Q: Which surface of the target does this 69-residue minibinder cover? The target is a gamma carbonic anhydrase family protein from Planctomycetota.

Target sequence: MRKIGLVYLAENVVVTGDTRLDAGVNLWFGTVIRGDLATIHLAENVNIQDGCVLHTDFDVSLTLEPGVVVGHSAVIHGTRIGAGSLIAMGARVLSGVELGEECIVAAGAVVPEGKRFPPRSMIMGIPGKVVREVREEEIARVRMINQRYRELAQRYVDGEMAWPYGKPST

Starting binder: MTAEEFLDSLSDKEIIAYAKELAEKTDDKDFKRSLERILDYQKKKNDEEMAAEFLKNVMLFYFEEKAKQ

Predicted complex (target, then binder):
């Protein structure tokens, strides 16, 4: 993992086009972010875990607000993800979606195109629907995951992780 | 008639009214907080249709969870 200014990038990430990464952003192995059809902005401490895909429709910008966590193998094609939200592993967020702050999109959920959700929505299923309010302990857990991933990224940068089969080819 | 079929037969205003009535009868904190948040969203956005959609889904989840107990 490399530290470039204040951001962390795994060796095999792909970042193209009009993509802005704020301080503390950490991008994990195999993630692809293409700001080639519209702008993509990842605000402070956004965590993008392994194997994610971030892209957009024509002229539909994508913004991930501060402290957003994107779980392994998620796909985001949406417009705006509110601060402190979790997109859990394997979830799909389709074009034009707007999430308020501190939402949770459950693992494997598919959020339909153009849907808008108030803050603290727990969104489950296919199609993704609000099933309840997000709990305070869930919000705290998302913040803890975000902090732990930033610390882990720094440990990789500091050489504290073994590569028993060598680093991936770029 | 399933709970979903019943709720689908209601207007947006009737969905909201039914959700408020259910909140008075239950001690489920997740349901009560969800209702409060959605009603606040409706007030801020002036979007009754979207609020009714959210409350229908919240009520269906509530009924499913109660059926497991």
């Amino acid at each position: 993992m490399r530290k470039i200014g204040l951001v962390y990038l795994a060796e095999n990430v792909v970042v193209t086009g009009d993509t802005r990464l704020d301080a503390g952003v950490n991008l994990w192995f195999g993630t692809v972010i293409r700001g080639d059809l519209a702008t993509i902005h990842l605000a402070e401490n956004v965590n993008i875990q392994d194997g994610c895909v971030l892209h957009t429709d024509f002229d539909v910008s994508l913004t991930l607000e501060p402290g957003v966590v994107v779980g392994h193998s998620a796909v985001i094609h949406g417009t705006r993800i509110g601060a402190g939200s979790l997109i859990a592993m394997g979830a799909r967020v389709l074009s034009g979606v707007e999430l308020g702050e501190e939402c949770i999109v459950a693992a494997g959920a598919v959020v339909p195109e153009g849907k808008r959700f108030p803050p603290r929505s727990m969104i489950m299923g296919i199609p993704g629907k609000v099933v309840r309010e997000v709990r305070e302990e869930e919000i705290a857990r998302v913040r803890m995951i975000n902090q732990r991933y930033r610390e882990l990224a720094q440990r990789y940068v500091d050489g504290e992780m073994a590569w028993p089969y060598g680093k991936p080819s770029t | 008639m399933t709970a979903e079929e019943f709720l689908d037969s209601l207007s947006d205003k009737e969905i909201i009214a039914y959700a408020k009535e259910l909140a008075e009868k239950t001690d489920d904190k997740d349901f009560k907080r969800s209702l409060e948040r959605i009603l606040d969203y409706q007030k801020k956005k002036n979007d009754e249709e979207m609020a009714a959609e959210f409350l229908k889904n919240v009520m269906l989840f509530y009924f499913e969870e109660k059926a497991k107990q």

A: It covers a loop and neighbouring strands, where the target's F117, P118, V130 and V131 offer nonpolar surface among charged residues such as K115, R120, R132 and E133. The binder's third helix brings D30, S34, R37 and Y41 to this patch, and its fourth brings E53, F54, N57, V58 and F61. All structures and outcomes here are computed predictions, not laboratory measurements.

Q: How does F61W affect the binder's recognition of the target?

A: Predicted recognition suffers. The binder's F61, in helix 4, rests against the target's V131, and with tryptophan there is no reliable pose. The larger ring may be hard to accommodate there.

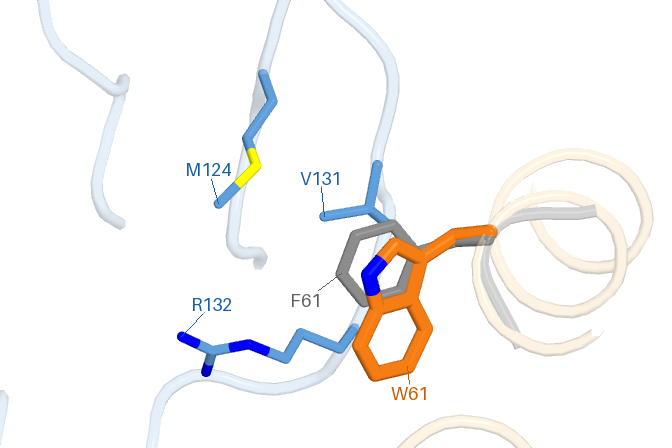
F61W laid onto the earlier design's pose near M124, V131 and R132, with the old side chain gray, the new one orange and target residues blue. Only one of the repeated predictions is pictured each time, with dashes for its possible hydrogen bonds; only those that persist from model to model count as bonds in the text.

Q: Would Y41K be preferred over the best design so far, which is still the starting one?

A: No, the starting design is predicted to bind better. Y41, in helix 3, lies against the target's P118, and the lysine variant has no dependable placement. A flexible, charged chain is probably a poor substitute for an aromatic face against proline.

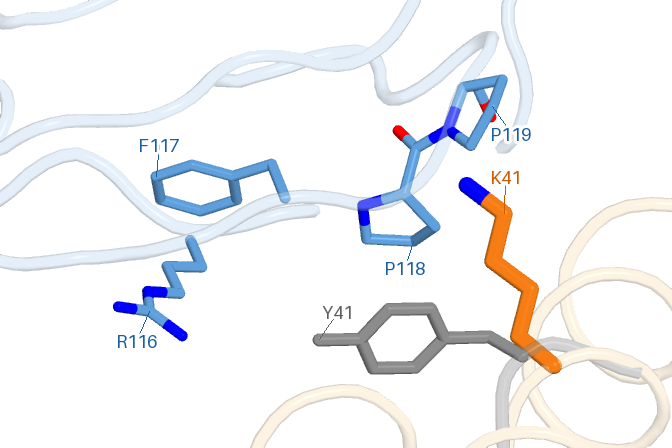
Y41K laid onto the earlier design's pose near the target's R116, F117, P118 and P119.

Q: What's the likely effect of K44E?

A: Likely a gain in binding, so it is carried forward. Neither residue at this helix 3 position keeps a steady hold on the target, so contacts don't explain the gain. A more negative binder might suit a patch rich in lysine and arginine.

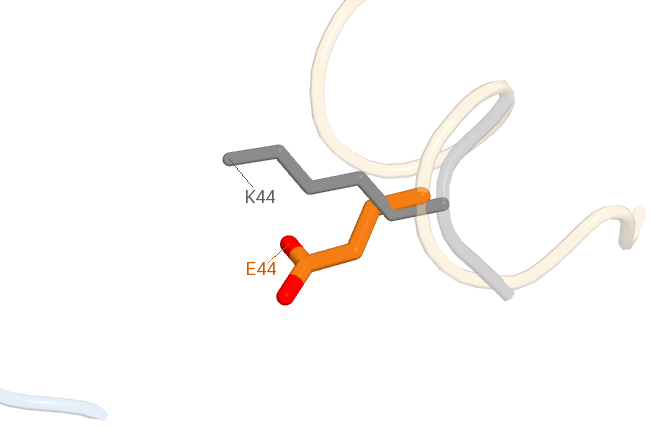
K44E, with no target residue close enough to be drawn.

Q: Does S34F do anything to binding?

A: Yes, it greatly weakens predicted binding. S34, in helix 3, touches the target's R132 and hydrogen-bonds to the backbone of E133. Phenylalanine has no hydroxyl to make that bond, but the variant's pose is too uncertain to confirm the cause.

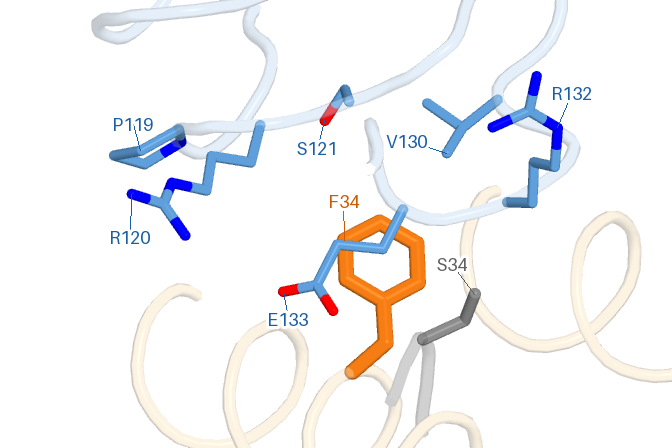
S34F near the target's R120, V130, R132 and E133.

Q: Suppose I claim that F54Q is predicted to beat the best design so far. Do you agree?

A: I disagree, as it is expected to bind far worse. F54, in helix 4, covers the target's F117, P118 and V130. With the smaller, polar glutamine, no trustworthy pose emerges, so this design may depend on that nonpolar packing.

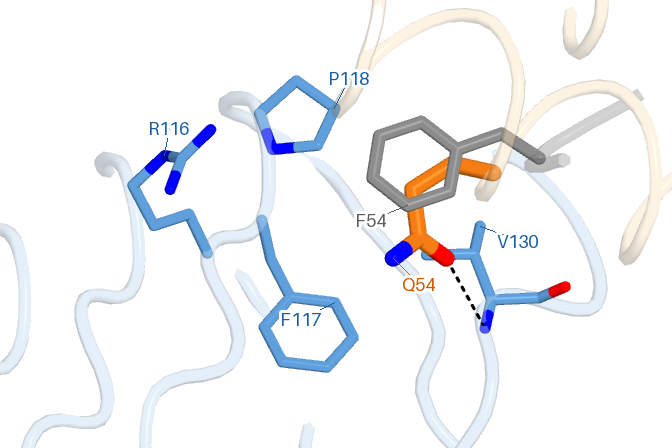
F54Q beside the target's R116, F117, P118 and V130.

Q: Would you class Y41F as affinity-enhancing, affinity-reducing or neutral?

A: Affinity-reducing, by prediction. In the best design so far, Y41 lies on the target's P118 and P119, while phenylalanine meets F117 and P118. The missing hydroxyl may alter how the ring sits, though no lost hydrogen bond to the target accounts for it.

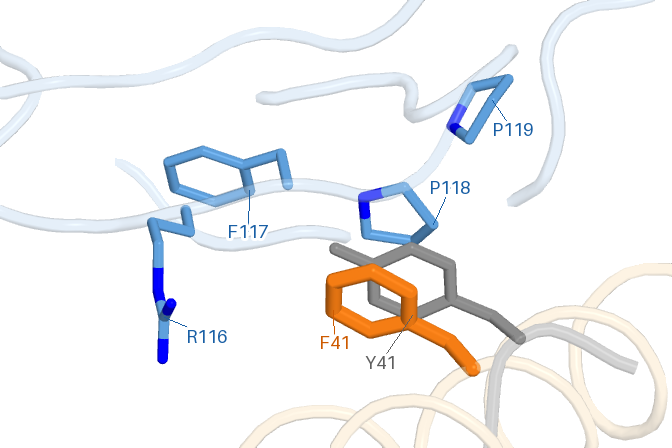
Y41F beside the target's F117, P118 and P119.

Q: What does M50Q do to recognition?

A: Predicted recognition suffers badly. M50, in helix 4, has no consistent contact with the target, yet glutamine there leaves the binder's placement uncertain. The contacts offer no explanation.

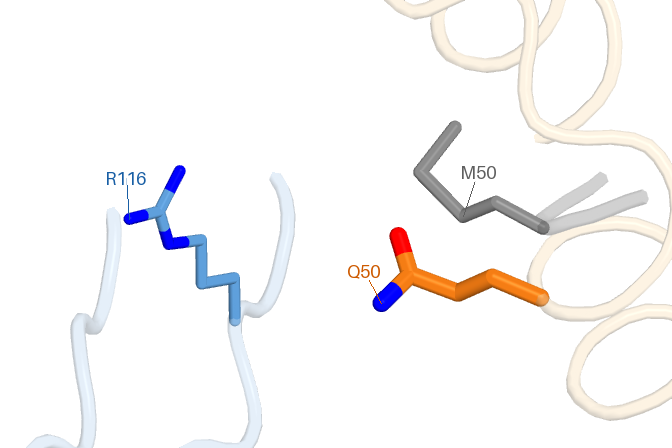
M50Q near the target's R116.

Q: Would a variant with E44A, F54Q and F61H be preferred?

A: No, the best design so far is predicted to bind far better. The variant gives up the acidic residue at 44, the phenylalanine on the target's F117, P118 and V130, and the phenylalanine on V131. It has no convincing pose, and the blame cannot be divided among the mutations.

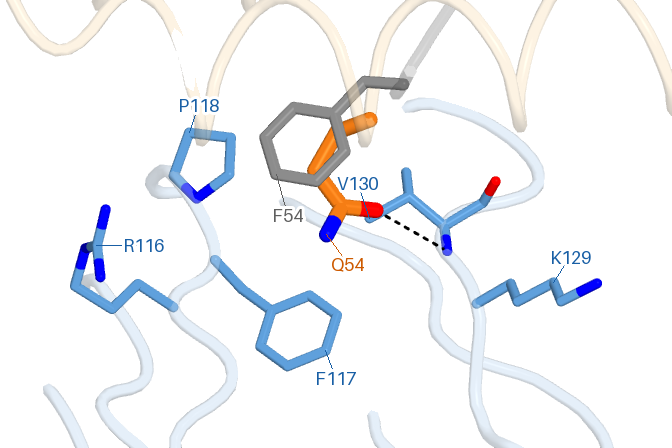
F54Q in the variant with E44A and F61H, near the target's F117, P118 and V130.

Q: What's the likely effect of S34F, E36L and F54Q together?

A: Likely a gain in binding, and all three join K44E in the best design so far. F34 gives up serine's hydrogen bond but spreads over the target's R120, V130, R132 and E133. Q54 still lies against F117, P118 and V130, and its amide adds a hydrogen bond to the R116 backbone. Position 36, in helix 3, has no lasting target contact before or after.

Elsewhere, the binder's I38 reaches P118, while E49 forms a salt bridge with R116 and M50 leans on that same arginine. The D30 salt bridge to R135 and the V58 contact with V131 disappear. S34F and F54Q each did badly alone, so the combination may allow a different seating, but no single mutation can take the credit.

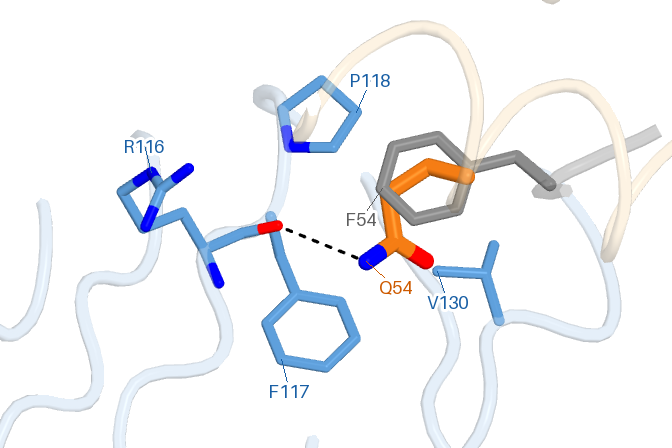
F54Q in the variant with S34F and E36L, beside the target's R116, F117, P118 and V130.

Q: Does F61N change binding at all?

A: Yes, it weakens it in the prediction. Asparagine still touches the target's V131 and even adds a hydrogen bond to its backbone. That bond apparently does not make up for losing phenylalanine's broad nonpolar face.

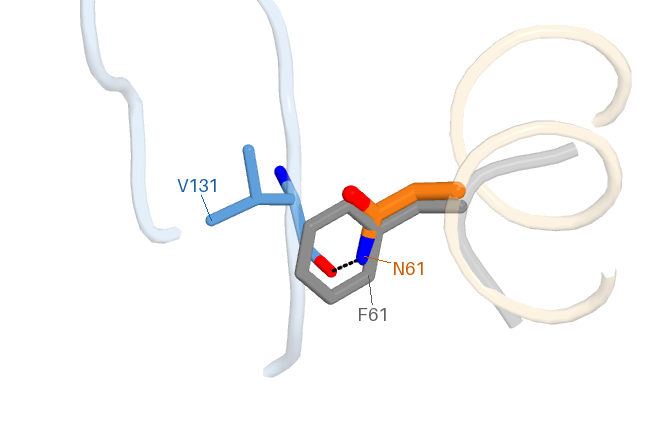
F61N beside the target's V131.

Q: My claim is that F34E, M50D and Q54N together improve predicted binding. Do you agree?

A: No, the variant is expected to bind far worse, and its pose is unresolved. It removes the ring lying across the target's R120, V130, R132 and E133, puts a short acid in place of the methionine on R116, and shortens the amide that reaches the R116 backbone. Any of these could matter, and acidic residues are evidently not enough to suit this largely basic patch.

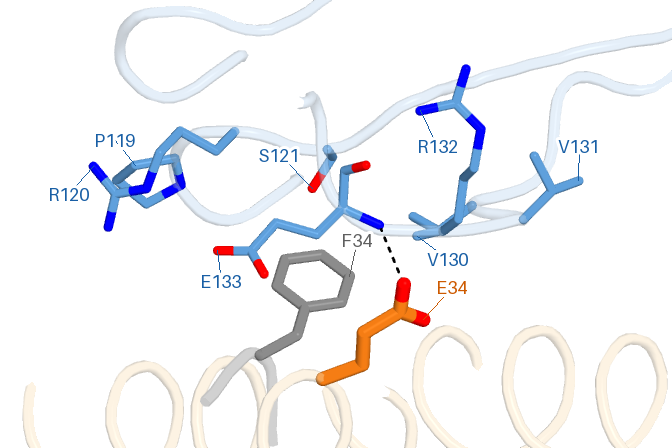
F34E in the variant with M50D and Q54N, near the target's R120, V130, R132 and E133.

Q: How would you classify M50Y for affinity?

A: It is predicted to be strongly affinity-reducing. Tyrosine keeps methionine's contact with the target's R116, also touches K115, and hydrogen-bonds to the G114 backbone. However, the binder's E53 no longer rests against K115. The bulky ring may crowd this loop, though the contacts hardly explain so large a loss.

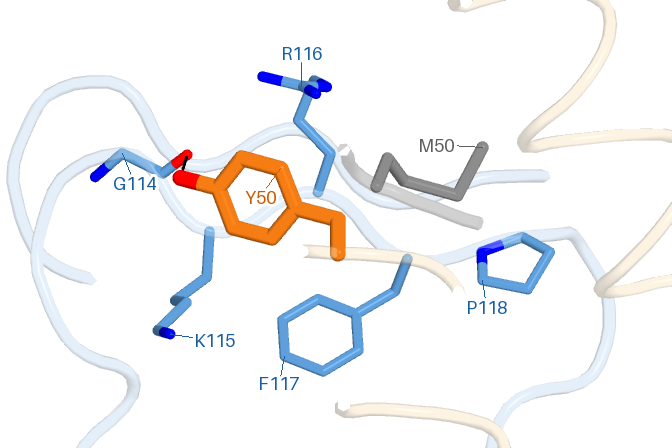
M50Y beside the target's G114, K115 and R116.

Q: How does M50Q affect recognition in the current best design?

A: Predicted recognition improves greatly, and the mutation is kept. Where methionine only leaned on the target's R116, glutamine hydrogen-bonds to the backbone of both G114 and R116 and lies against K115. A slender side chain ending in an amide seems well matched to this exposed backbone.

The binder's R37 also moves away from the like-charged R120, settling on P118 and bonding to the P119 backbone. Y41 gains contact with R116, while I38 loosens from P118. The same mutation did badly before S34F, E36L and F54Q, so its benefit appears to depend on that background.

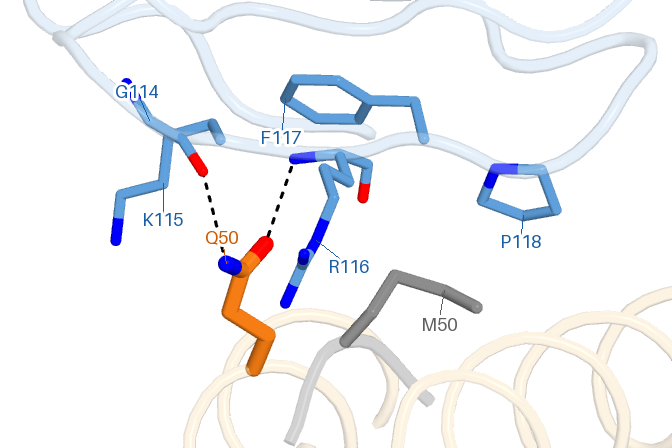
M50Q beside the target's G114, K115, R116 and F117.

Q: Would V58A be preferred over this design?

A: No, the best design so far is predicted to bind better. V58, in helix 4, sits against the target's V130 and V131, which alanine only grazes. The binder's F34 also loses R120, and R37 loses its bond to P119, suggesting that valine's bulk helps seat both helices.

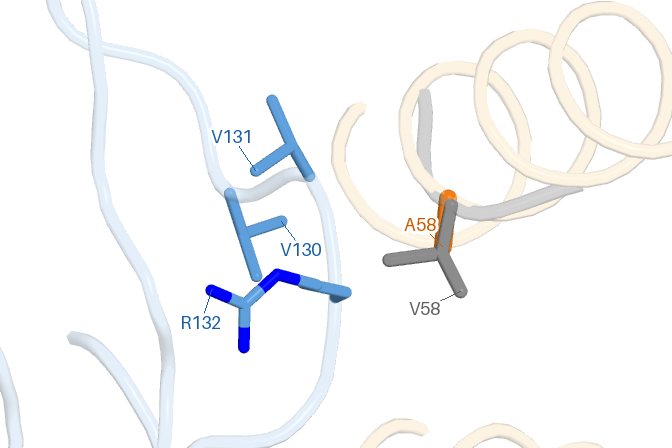
V58A near the target's V130, V131 and R132.

Q: What's the likely effect of R37Q, D47V and F61L together?

A: Likely a large loss in binding. Q37 keeps the hydrogen bond to the target's P119 backbone, but loses arginine's salt bridge to E133 and its packing on P118 and P119. In the loop between helices 3 and 4, D47 forms a salt bridge with R116, which valine scarcely reaches. L61 keeps V131 but loses R132.

The binder's N57 gains a bond to the V130 backbone, while Q54 loses F117 and V58 loses V131. The missing salt bridges are plausible causes, but neither is isolated here.

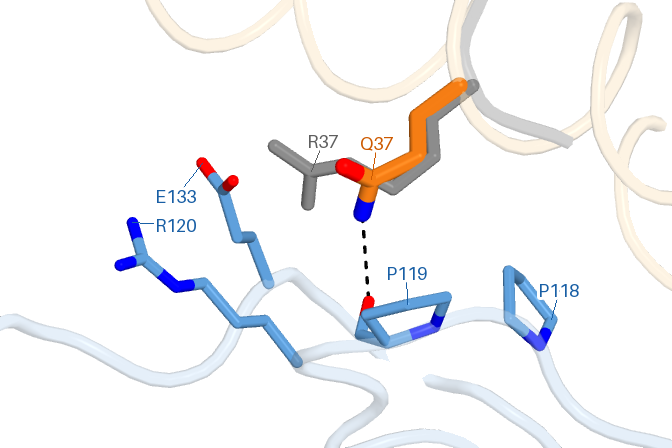
R37Q in the variant with D47V and F61L, near the target's P118, P119, R120 and E133.

Q: Does combining F34M, R37K and I38L do anything to binding?

A: Yes, it sharply weakens predicted binding. M34 keeps the target's R132 and E133 but gives up R120, S121 and V130. K37 retains the E133 salt bridge, the P118 contact and the P119 backbone bond, though it no longer lies against P119. L38, also in helix 3, meets P118 more fully than isoleucine does. Reduced coverage at 34 may be important, but these conservative-looking mutations cannot be judged separately.

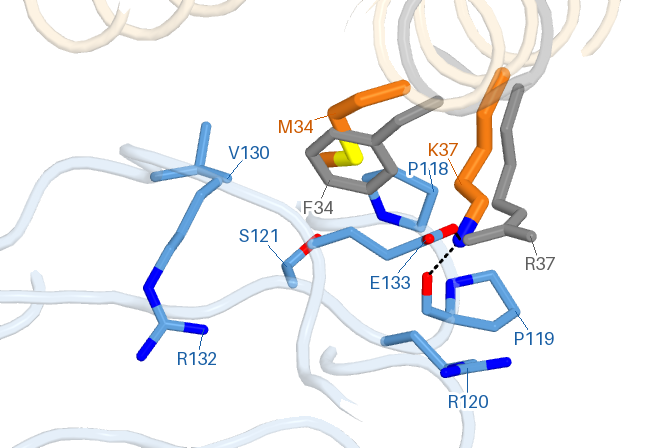
F34M and R37K in the variant with I38L, near the target's P118, P119, R120, V130, R132 and E133.

Q: Suppose I claim that D47W is predicted to beat the best design so far. Do you agree?

A: I disagree, as it is expected to bind far worse. Tryptophan lies against the target's R116 but cannot reproduce aspartate's salt bridge. This suggests that charge pairing matters more here than added surface.

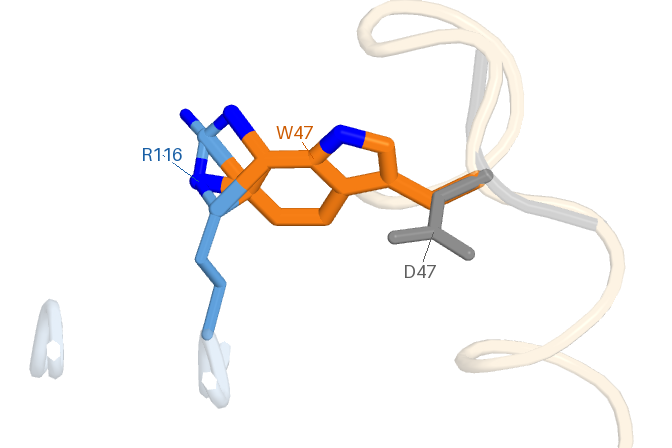
D47W beside the target's R116.

Q: Which design is best overall?

A: The one carrying S34F, E36L, K44E, M50Q and F54Q. It is predicted to bind far better than the start, with a confidently modelled interface.

Its sequence: MTAEEFLDSLSDKEIIAYAKELAEKTDDKDFKRFLLRILDYQKEKNDEEQAAEQLKNVMLFYFEEKAKQ

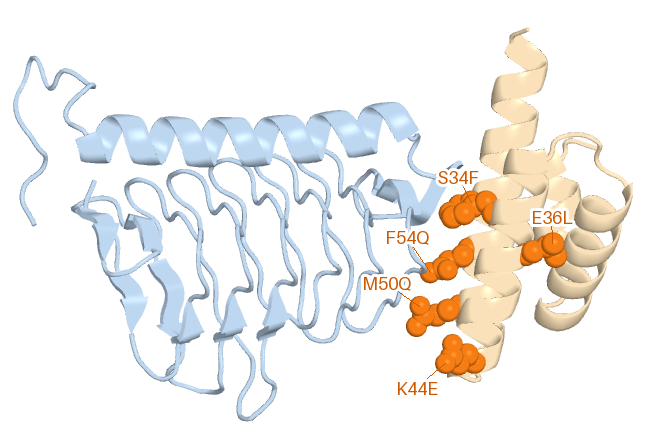
The final complex, with the target pale blue, the binder pale orange and side chains that differ from the start as orange spheres.

Q: What does this target want from a binder?

A: The predictions favor polar side chains that reach its loop backbone, flanked by nonpolar packing. The binder's Q50 bonds to the backbone of the target's G114 and R116, and Q54 and Q42 also bond to that of R116. F34 spans the surface from R120 to E133, Y41 covers R116 through P118, and V58 and F61 cover the strand from V130 to R132.

They also favor paired charges, with the binder's D47 against R116 and R37 against E133. The binder's R33, K45 and E53 pair with the target's E133, E98 and K115 respectively, though these are untested by mutation. Glutamate is preferred to lysine at 44 despite making no steady contact.

The predictions disfavor bulky aromatics at 47 and 50, alanine at 58, and the replacements tried for Y41 and F61. They also argue against transferring F34, Q50 or Q54 singly, since each does badly alone in the earlier design and is favored only in combination.